Mutations in an antibody Fv against a DUF2835 domain-containing protein

The target was a DUF2835 domain-containing protein from Gammaproteobacteria: MRDYILDLFITPEELLRYYSGEVVTVVARSRSGVTVRFAARHLRKHVTSSGIRGTFRLTTDDQNRFIALDSL

Starting Fv, with each chain numbered sequentially: VH: EVQLVESGGGLVRPGRSLRLSCTVSGFTFSDHEMSWVRQAPGKGLEWISFIRSKAYGYTKEYAASVKGRFTISRDDSKNIAYLQMNSLKTEDTAVYYCTRGLAIHVDEPYNTAMDVWGQGTTVTVSS VL: DIQMTQSPSSLSASVGDRVTITCRTSQDISKYLAWYQQKPGKAPKLLIFDAKILETGVPSRFSGSGSGTVFTLTISSLQPEDFAAYYCQQYKSTPYTFGQGTRLEIK

A model of the two together, with the target as the first chain:
């Protein structure tokens, strides 16, 4: 199990690009300084009217497969 | 601090072989794709190969100019990437840079830019 | 292979100038373009990736734009340390390819 702590700040305008399929991946830098790329579909349950703003835990297995994206 | 240090360059005659090494520190080497990029004297940059991380089965790709002659490899236990260069030609004369892939990819491997570069090692192939 | 053509090949500019360098690609590469700076005798340094994302530690006077086949690097107010060679690079597909470079010289 691997965890990445991400501070995400995604505007409603940016989210529209994900929903339209224009942008299919999210690129974020973790608090440990590691840049992580993951599928934008994992943001869906975190969407608010103000976009996405907050701290999240991205969890993967040891083969970099997605497990969870949790709001902290 | 993240460091990549190339070694193994030198002067060799055409047809001979060299092995370049890239020793890394300051990051989890096994998580990152690694590339070699070369620059001939007074010329631009040419990507020559990458090797993906263990999570993606260490898959490799090569530029046509070196395919069949060069072999990229890595030893994650030693934090070293390698470029075995066989059947060297004068047009292989260049500074060779080791580079680190920018992102850790979740699920699918994605191609990426190169965020850390070594200082380079010089290979001169001449008779 | 995806061919990358930069323009101009060289230019002269003064400190404080706004500078734009263009990279054109032979195929649609979506956003998968990076910009690098290289000073004489040094390794390249990543400035921008995914066309528009500024790498950590890169001054905000650098910006990237474009998608598809036409991309630009803009320096909004040129500083003395910005005189260097600049390269675009696509990573949509292998082999990764670079533009031929743009030499930015002091006027």
């Amino acid at each position: 199990m691997r965890d990445y702590i991400l501070d995400l700040f995604i505007t409603p305008e940016e989210l529209l690009r994900y929903y339209s399929g224009e942008v299919v991946t999210v690129v974020a830098r973790s608090r440990s300084g590691v840049t992580v790329r993951f599928a934008a579909r994992h943001l869906r349950k975190h969407v608010t009217s103000s976009g996405i703003r907050g701290t999240f835990r991205l969890t993967t297995d040891d083969q970099n497969r997605f497990i969870a994206l949790d709001s902290l | 601090e993240v460091q990549l240090v190339e070694s193994g360059g030198g002067l060799v005659r055409p047809g001979r072989s060299l092995r370049l090494s890239c020793t890394v520190s300051g990051f989890t080497f096994s998580d990152h794709e690694m590339s070699w990029v070369r620059q001939a004297p007074g010329k631009g940059l040419e990507w020559i190969s990458f090797i993906r991380s263990k999570a993606y089965g260490y898959t490799k790709e090569y530029a046509a100019s070196v395919k069949g002659r060069f072999t990229i490899s890595r030893d994650d236990s030693k934090n070293i990437a390698y470029l075995q260069m066989n059947s060297l030609k004068t047009e292989d004369t260049a500074v060779y840079y080791c580079t680190r892939g920018l992102a850790i990819h979740v699920d699918e491997p994605y191609n990426t830019a190169m965020d850390v570069w070594g200082q380079g090692t010089t290979v001169t192939v001449s008779s | 292979d995806i061919q990358m053509t930069q323009s101009p090949s060289s230019l002269s500019a003064s400190v404080g100038d706004r500078v734009t360098i263009t990279c054109r690609t032979s195929q649609d590469i979506s956003k998968y373009l990076a910009w690098y700076q290289q000073k004489p005798g040094k390794a390249p340094k990543l400035l921008i990736f995914d066309a528009k994302i500024l790498e950590t530690g890169v001054p905000s006077r650098f910006s990237g734009s474009g998608s598809g086949t036409v991309f630009t690097l803009t320096i909004s107010s040129l500083q003395p340390e910005d005189f260097a060679a600049y390269y675009c690079q696509q990573y949509k597909s292998t082999p990764y390819t670079f533009g031929q470079g743009t030499r930015l010289e002091i006027k």

All structures and binding changes below were computed predictions, and none was measured.

In round 1, light-chain Y32N rendered the binder neither more nor less potent in predicted binding. Tyr32 of CDR-L1 had only grazed target Arg37, and asparagine made no lasting contact, so the ring probably contributed little. The starting design remained the reference.

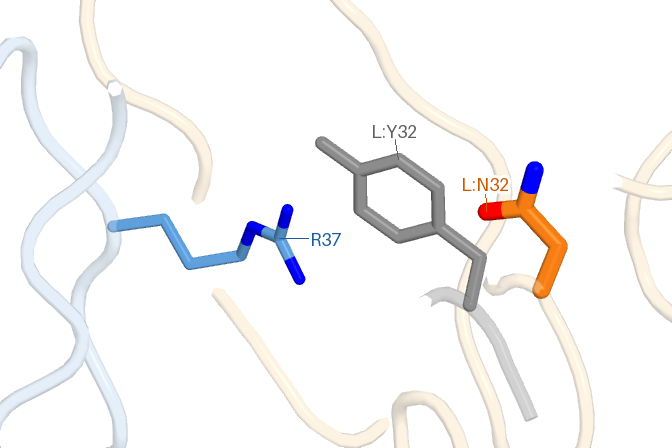
Light-chain Y32N beside target Arg37, with the old side chain gray, the new one orange and the target blue. Each close-up shows one of several predicted models, with close polar atoms joined by dashes; the text follows the consensus of the predictions, so the two can differ.

Round 2 tested heavy-chain Y56S + I104T, which sharply reduced predicted binding and was dropped. Tyr56 of CDR-H2 had merely brushed target Asn64. Ile104 of CDR-H3 had rested against target Tyr4 and Val34 while forming backbone hydrogen bonds with Thr35 and Arg37. The variant could not be placed reliably. A smaller, polar threonine may have weakened that packing, but the two mutations were not separated.

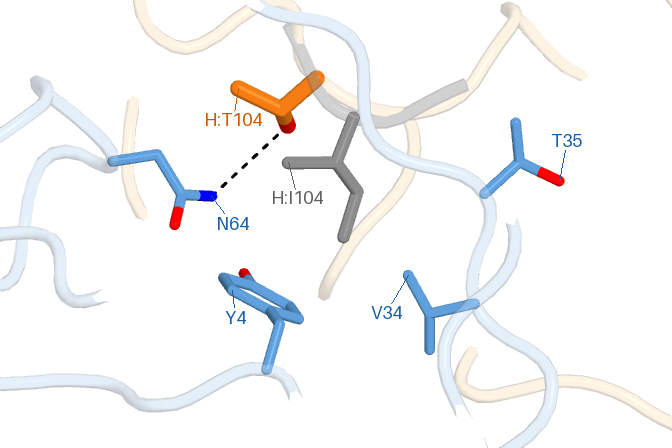
Heavy-chain I104T with target Tyr4, Val34, Thr35 and Asn64.

In round 3, the light-chain F49L variant underperformed the reference in modelled binding. Phe49, a framework residue, had lain against target Val27, and with leucine the binding pose became uncertain. The broad ring may cover the valine better than a branched chain can. Phe49 was retained.

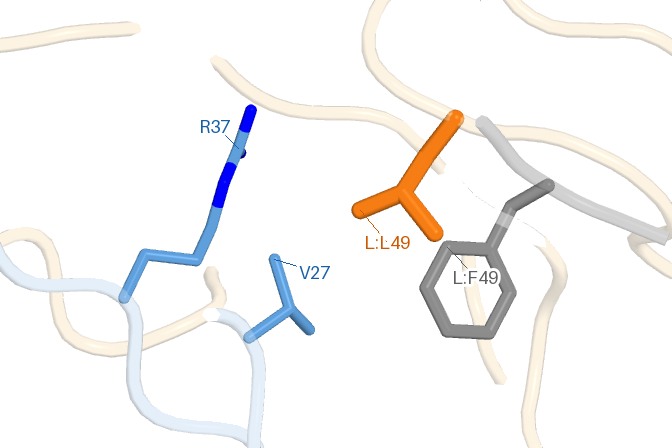
Light-chain F49L with target Val27 and Arg37.

In round 4, heavy-chain L102N + light-chain K31I made the binder far more potent in predicted binding. Position 102 of CDR-H3 skimmed target Thr35 both before and after. In CDR-L1, Lys31 had hardly reached target Thr25, whereas Ile31 settled against target Val23. Heavy-chain Val106 lost its packing against target Arg37. The new hydrophobic contact, with less positive charge facing an arginine-rich surface, could explain the gain, although neither mutation was tested alone. This variant became the reference.

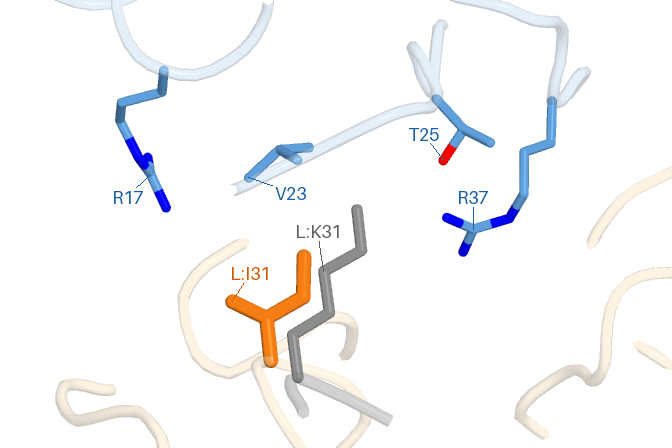
Light-chain K31I with target Arg17, Val23, Thr25 and Arg37.

Round 5 introduced light-chain S30N + D50Y, which greatly reduced computed binding and was discarded. Ser30 of CDR-L1 had lightly touched target Glu22, and Asp50 of CDR-L2 had formed a salt bridge with target Arg37. No dependable pose emerged. Losing the charge pair seemed the likelier cause, though S30N may have contributed.

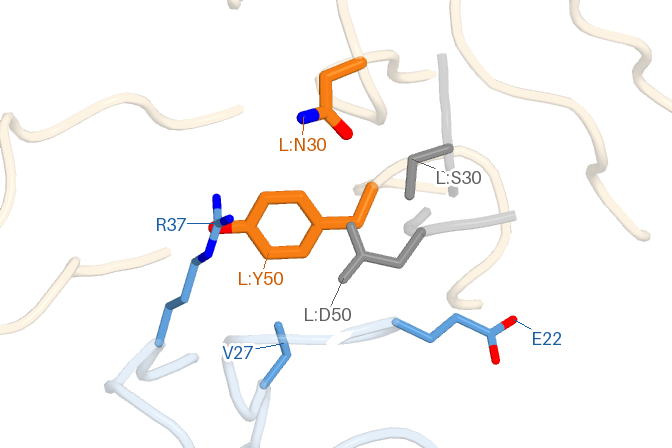
Light-chain S30N + D50Y with target Glu22, Val27 and Arg37.

In round 6, the light-chain D50L variant fell far below the reference in predicted binding. Leucine is close to aspartate in size but cannot form the salt bridge to target Arg37, and the pose was again unresolved. Replacing Asp50 was thus enough for a large loss, suggesting that its charge mattered. The reference stood.

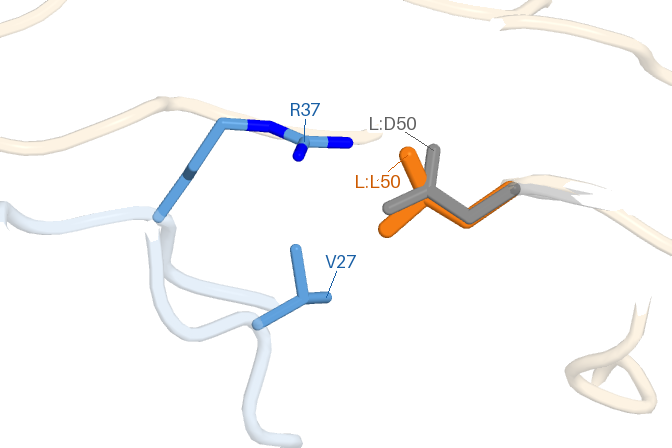
Light-chain D50L, overlaid on the earlier design's pose, with target Val27 and Arg37.

In round 7, heavy-chain V106H rendered the binder much less potent in modelled binding and was rejected. Val106 of CDR-H3 had nestled against target Phe38, Thr60 and Phe66. Histidine kept the backbone hydrogen bond to target Arg37 and the Thr60 and Phe66 contacts, but exchanged Phe38 for Tyr4, Val36 and Asn64, also bonding to the Asn64 backbone. Among other shifts, heavy-chain Asp107 lost its hydrogen bonds to target Asn64 and Phe66 and bonded to Ala39 instead. The larger, polar ring apparently rearranged the loop at a cost the new contacts did not repay.

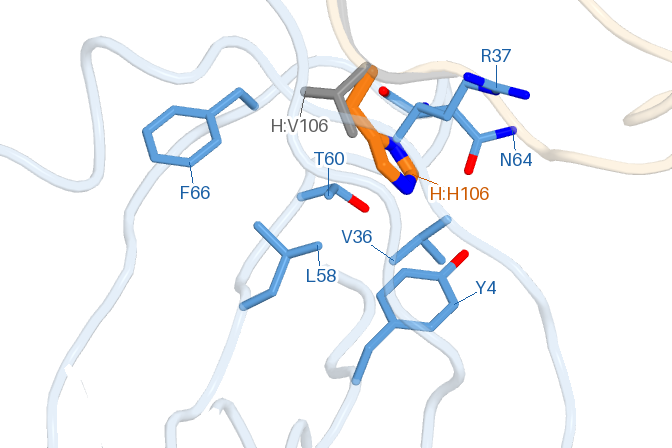
Heavy-chain V106H with target Tyr4, Val36, Thr60, Asn64 and Phe66.

In round 8, heavy-chain A55Y + Y56H boosted predicted binding. In CDR-H2, Ala55 had sat against target Asn64, while the new Tyr55 lay against target Gln63. His56 gave up the faint contact that Tyr56 had made with Asn64. Elsewhere, heavy-chain Asp31 gained a hydrogen bond to target Asn64, and heavy-chain Asp107 lost a salt bridge to target Arg41. The larger surface at 55 and the new bond may have helped, but the result belonged to the pair. Both mutations entered the reference.

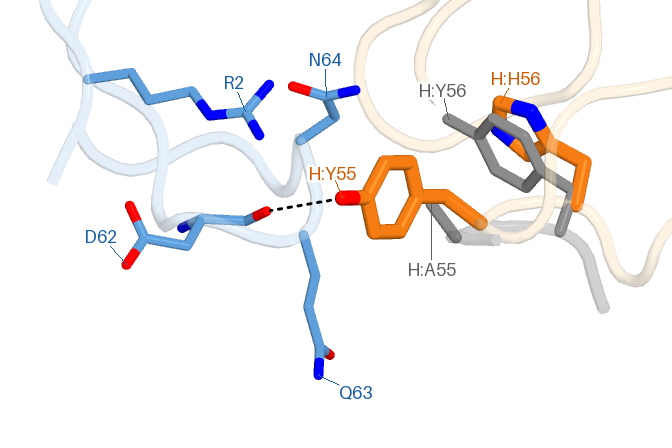
Heavy-chain A55Y + Y56H with target Arg2, Asp62, Gln63 and Asn64.

In round 9, the heavy-chain H105N variant outperformed the reference in computed binding and replaced it. Histidine and asparagine at this CDR-H3 position both made only glancing contact with target Arg37 and Asn64, so the contacts did not explain the gain.

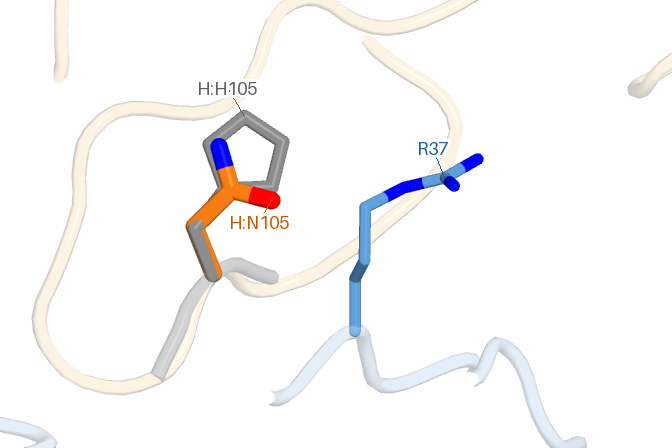
Heavy-chain H105N with target Arg37.

In round 10, heavy-chain D31G + I104F left the binder far less potent in predicted binding. Glycine removed the salt bridge to target Arg2 and the hydrogen bond to target Asn64 that Asp31 had made from CDR-H1. Phe104 kept isoleucine's contact with target Val34 and its backbone bonds to Thr35 and Arg37, and heavy-chain Tyr55 gained packing against target Asn64. Either the missing carboxylate or the added bulk could have been responsible. Neither mutation was kept.

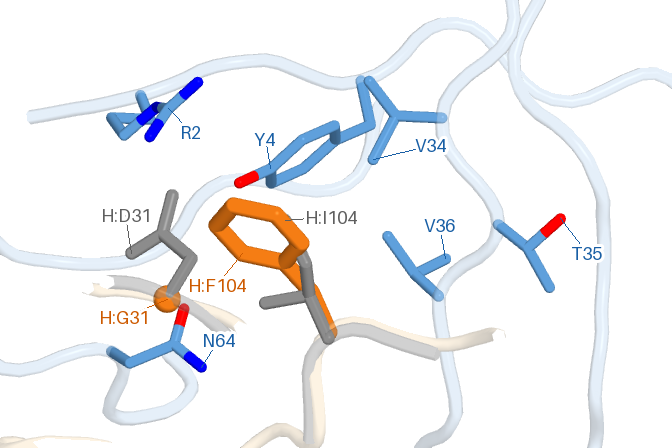
Heavy-chain D31G + I104F with target Arg2, Tyr4, Val34, Thr35 and Asn64.

In round 11, heavy-chain I104F alone strongly reduced modelled binding and was set aside. The backbone bonds survived, but the ring lay against target Arg2, Tyr4 and Asn64 instead of Val34, and heavy-chain Asp31 lost its hydrogen bond to Asn64. Phenylalanine seemed a poor fit for the space isoleucine had filled. Since it caused a large loss by itself, the cost of D31G in round 10 remained unknown.

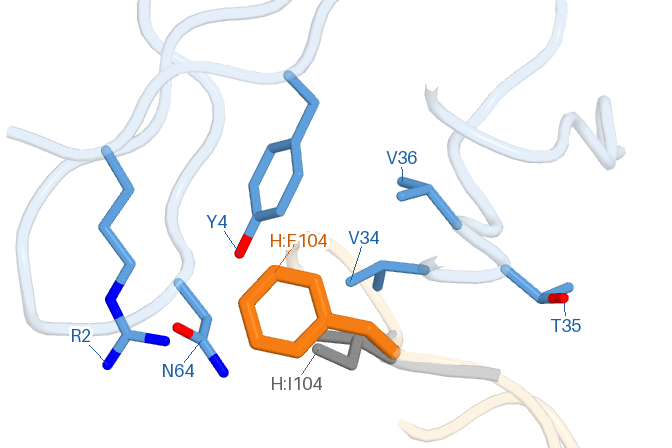
Heavy-chain I104F with target Arg2, Tyr4, Val34 and Asn64.

In round 12, the heavy-chain Y110W + light-chain D50M variant underperformed the reference in predicted binding and was not adopted. Tyr110 of CDR-H3 had covered target Thr25, Arg37 and Phe38, and tryptophan traded Phe38 for Val24. Met50 leaned on target Val27 in place of the salt bridge to Arg37, while heavy-chain Asn111 gained a backbone hydrogen bond to that arginine. As in the other Asp50 replacements, the missing charge was a plausible cause, leaving the effect of tryptophan unclear.

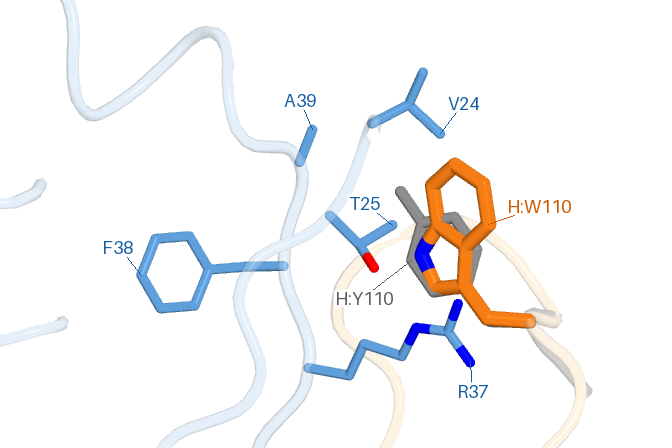
Heavy-chain Y110W with target Val24, Thr25, Arg37 and Phe38.

In round 13, heavy-chain N105M + Y110V rendered the binder far less potent in computed binding. Met105 and heavy-chain Ala103 both gained packing against target Arg37, but Val110 scarcely reached target Thr25 and Arg37 and no longer met Phe38. Valine was probably too short to stand in for the tyrosine ring, although methionine also displaced the asparagine favored in round 9. The reference was unchanged.

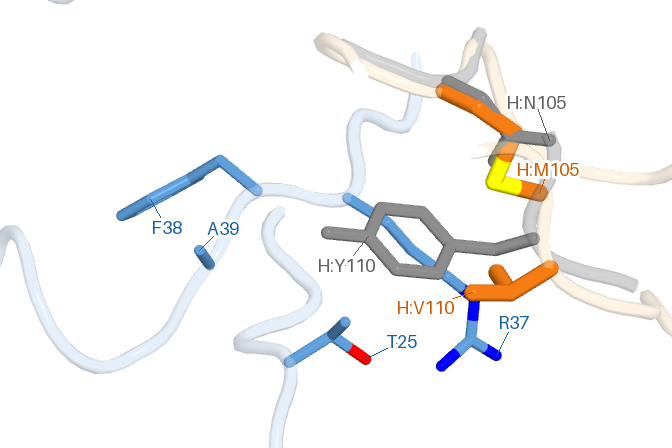
Heavy-chain N105M + Y110V with target Thr25, Arg37, Phe38 and Ala39.

In round 14, heavy-chain D107Y cut predicted binding severely and was dropped. Asp107 of CDR-H3 had packed against target Phe66 and hydrogen-bonded to its backbone. Tyrosine kept the backbone bond to target Asn64 but left Phe66 for Arg65, and heavy-chain Tyr55 gained contact with Asn64. The short carboxylate likely anchored the loop in a way the long aromatic side chain could not.

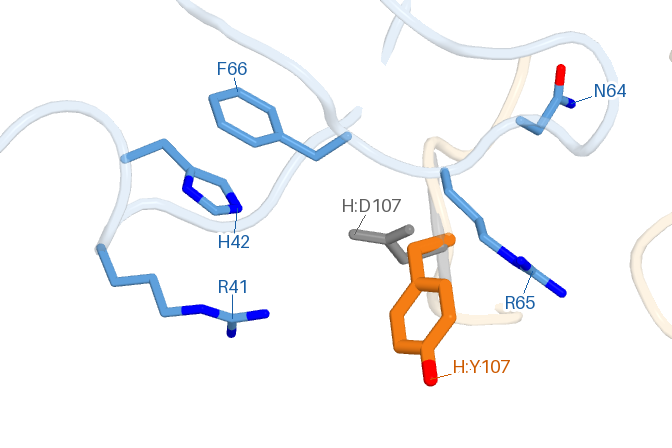
Heavy-chain D107Y with target Arg41, Asn64, Arg65 and Phe66.

In round 15, the heavy-chain I104W + N111Y variant trailed far behind the reference in modelled binding and was rejected. Trp104 kept isoleucine's contacts and added packing and a hydrogen bond with target Tyr4. In CDR-H3, Asn111 had only brushed target Arg37, whereas Tyr111 made a backbone hydrogen bond to it, and heavy-chain Asn105 engaged it too. However, heavy-chain Asp31 lost its bond to target Asn64, heavy-chain Tyr55 shifted from target Gln63 to Arg2, and heavy-chain Tyr110 left target Thr25. Bulk at 104 may again have disturbed surrounding contacts, though N111Y could have shared in the loss.

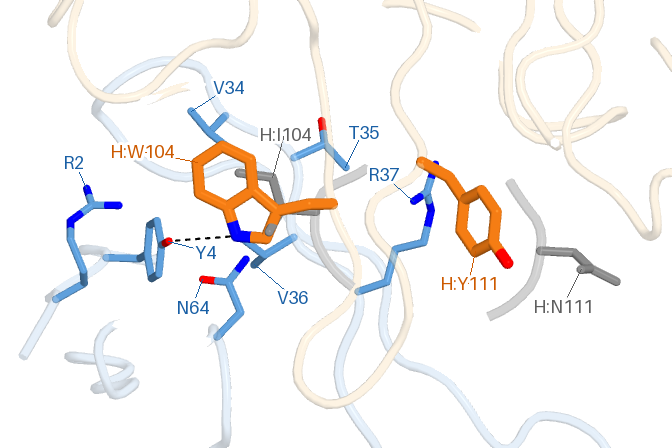
Heavy-chain I104W + N111Y with target Arg2, Tyr4, Val34, Arg37 and Asn64.

The best design was the reference from round 9, carrying heavy-chain A55Y + Y56H + L102N + H105N and light-chain K31I. Its predicted binding was far better than that of the starting Fv, and its interface was modelled with confidence.

Final sequence: VH: EVQLVESGGGLVRPGRSLRLSCTVSGFTFSDHEMSWVRQAPGKGLEWISFIRSKYHGYTKEYAASVKGRFTISRDDSKNIAYLQMNSLKTEDTAVYYCTRGNAINVDEPYNTAMDVWGQGTTVTVSS VL: DIQMTQSPSSLSASVGDRVTITCRTSQDISIYLAWYQQKPGKAPKLLIFDAKILETGVPSRFSGSGSGTVFTLTISSLQPEDFAAYYCQQYKSTPYTFGQGTRLEIK

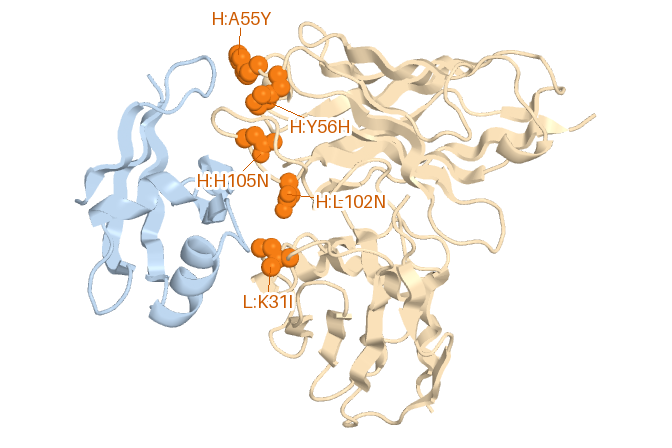
The whole final complex, with the target pale blue, the binder pale orange and the side chains that differ from the start as orange spheres.

Overall, the predictions favored a binder whose CDR-H3 backbone paired with target Thr35, Arg37 and Asn64. Along that heavy-chain loop, they preferred compact hydrophobic side chains at Ile104, against target Val34, and at Val106, against target Phe38, Thr60 and Phe66. They also favored the short, acidic Asp107 at the target Phe66 backbone, asparagine at 105 for unclear reasons, and probably an aromatic ring at 110. On the light chain, they favored Phe49 over target Val27 and a negative charge at 50 facing target Arg37.

Hydrophobic light-chain Ile31 at target Val23 and aromatic heavy-chain Tyr55 at target Gln63 were favored together with their partner mutations. Salt bridges from heavy-chain Asp31 to target Arg2 and from light-chain Glu55 to target Arg29 persisted but were never tested in isolation. The predictions argued against neutralizing light-chain Asp50 and against placing rings at heavy-chain 104, 106 or 107, even where the larger side chain found new contacts.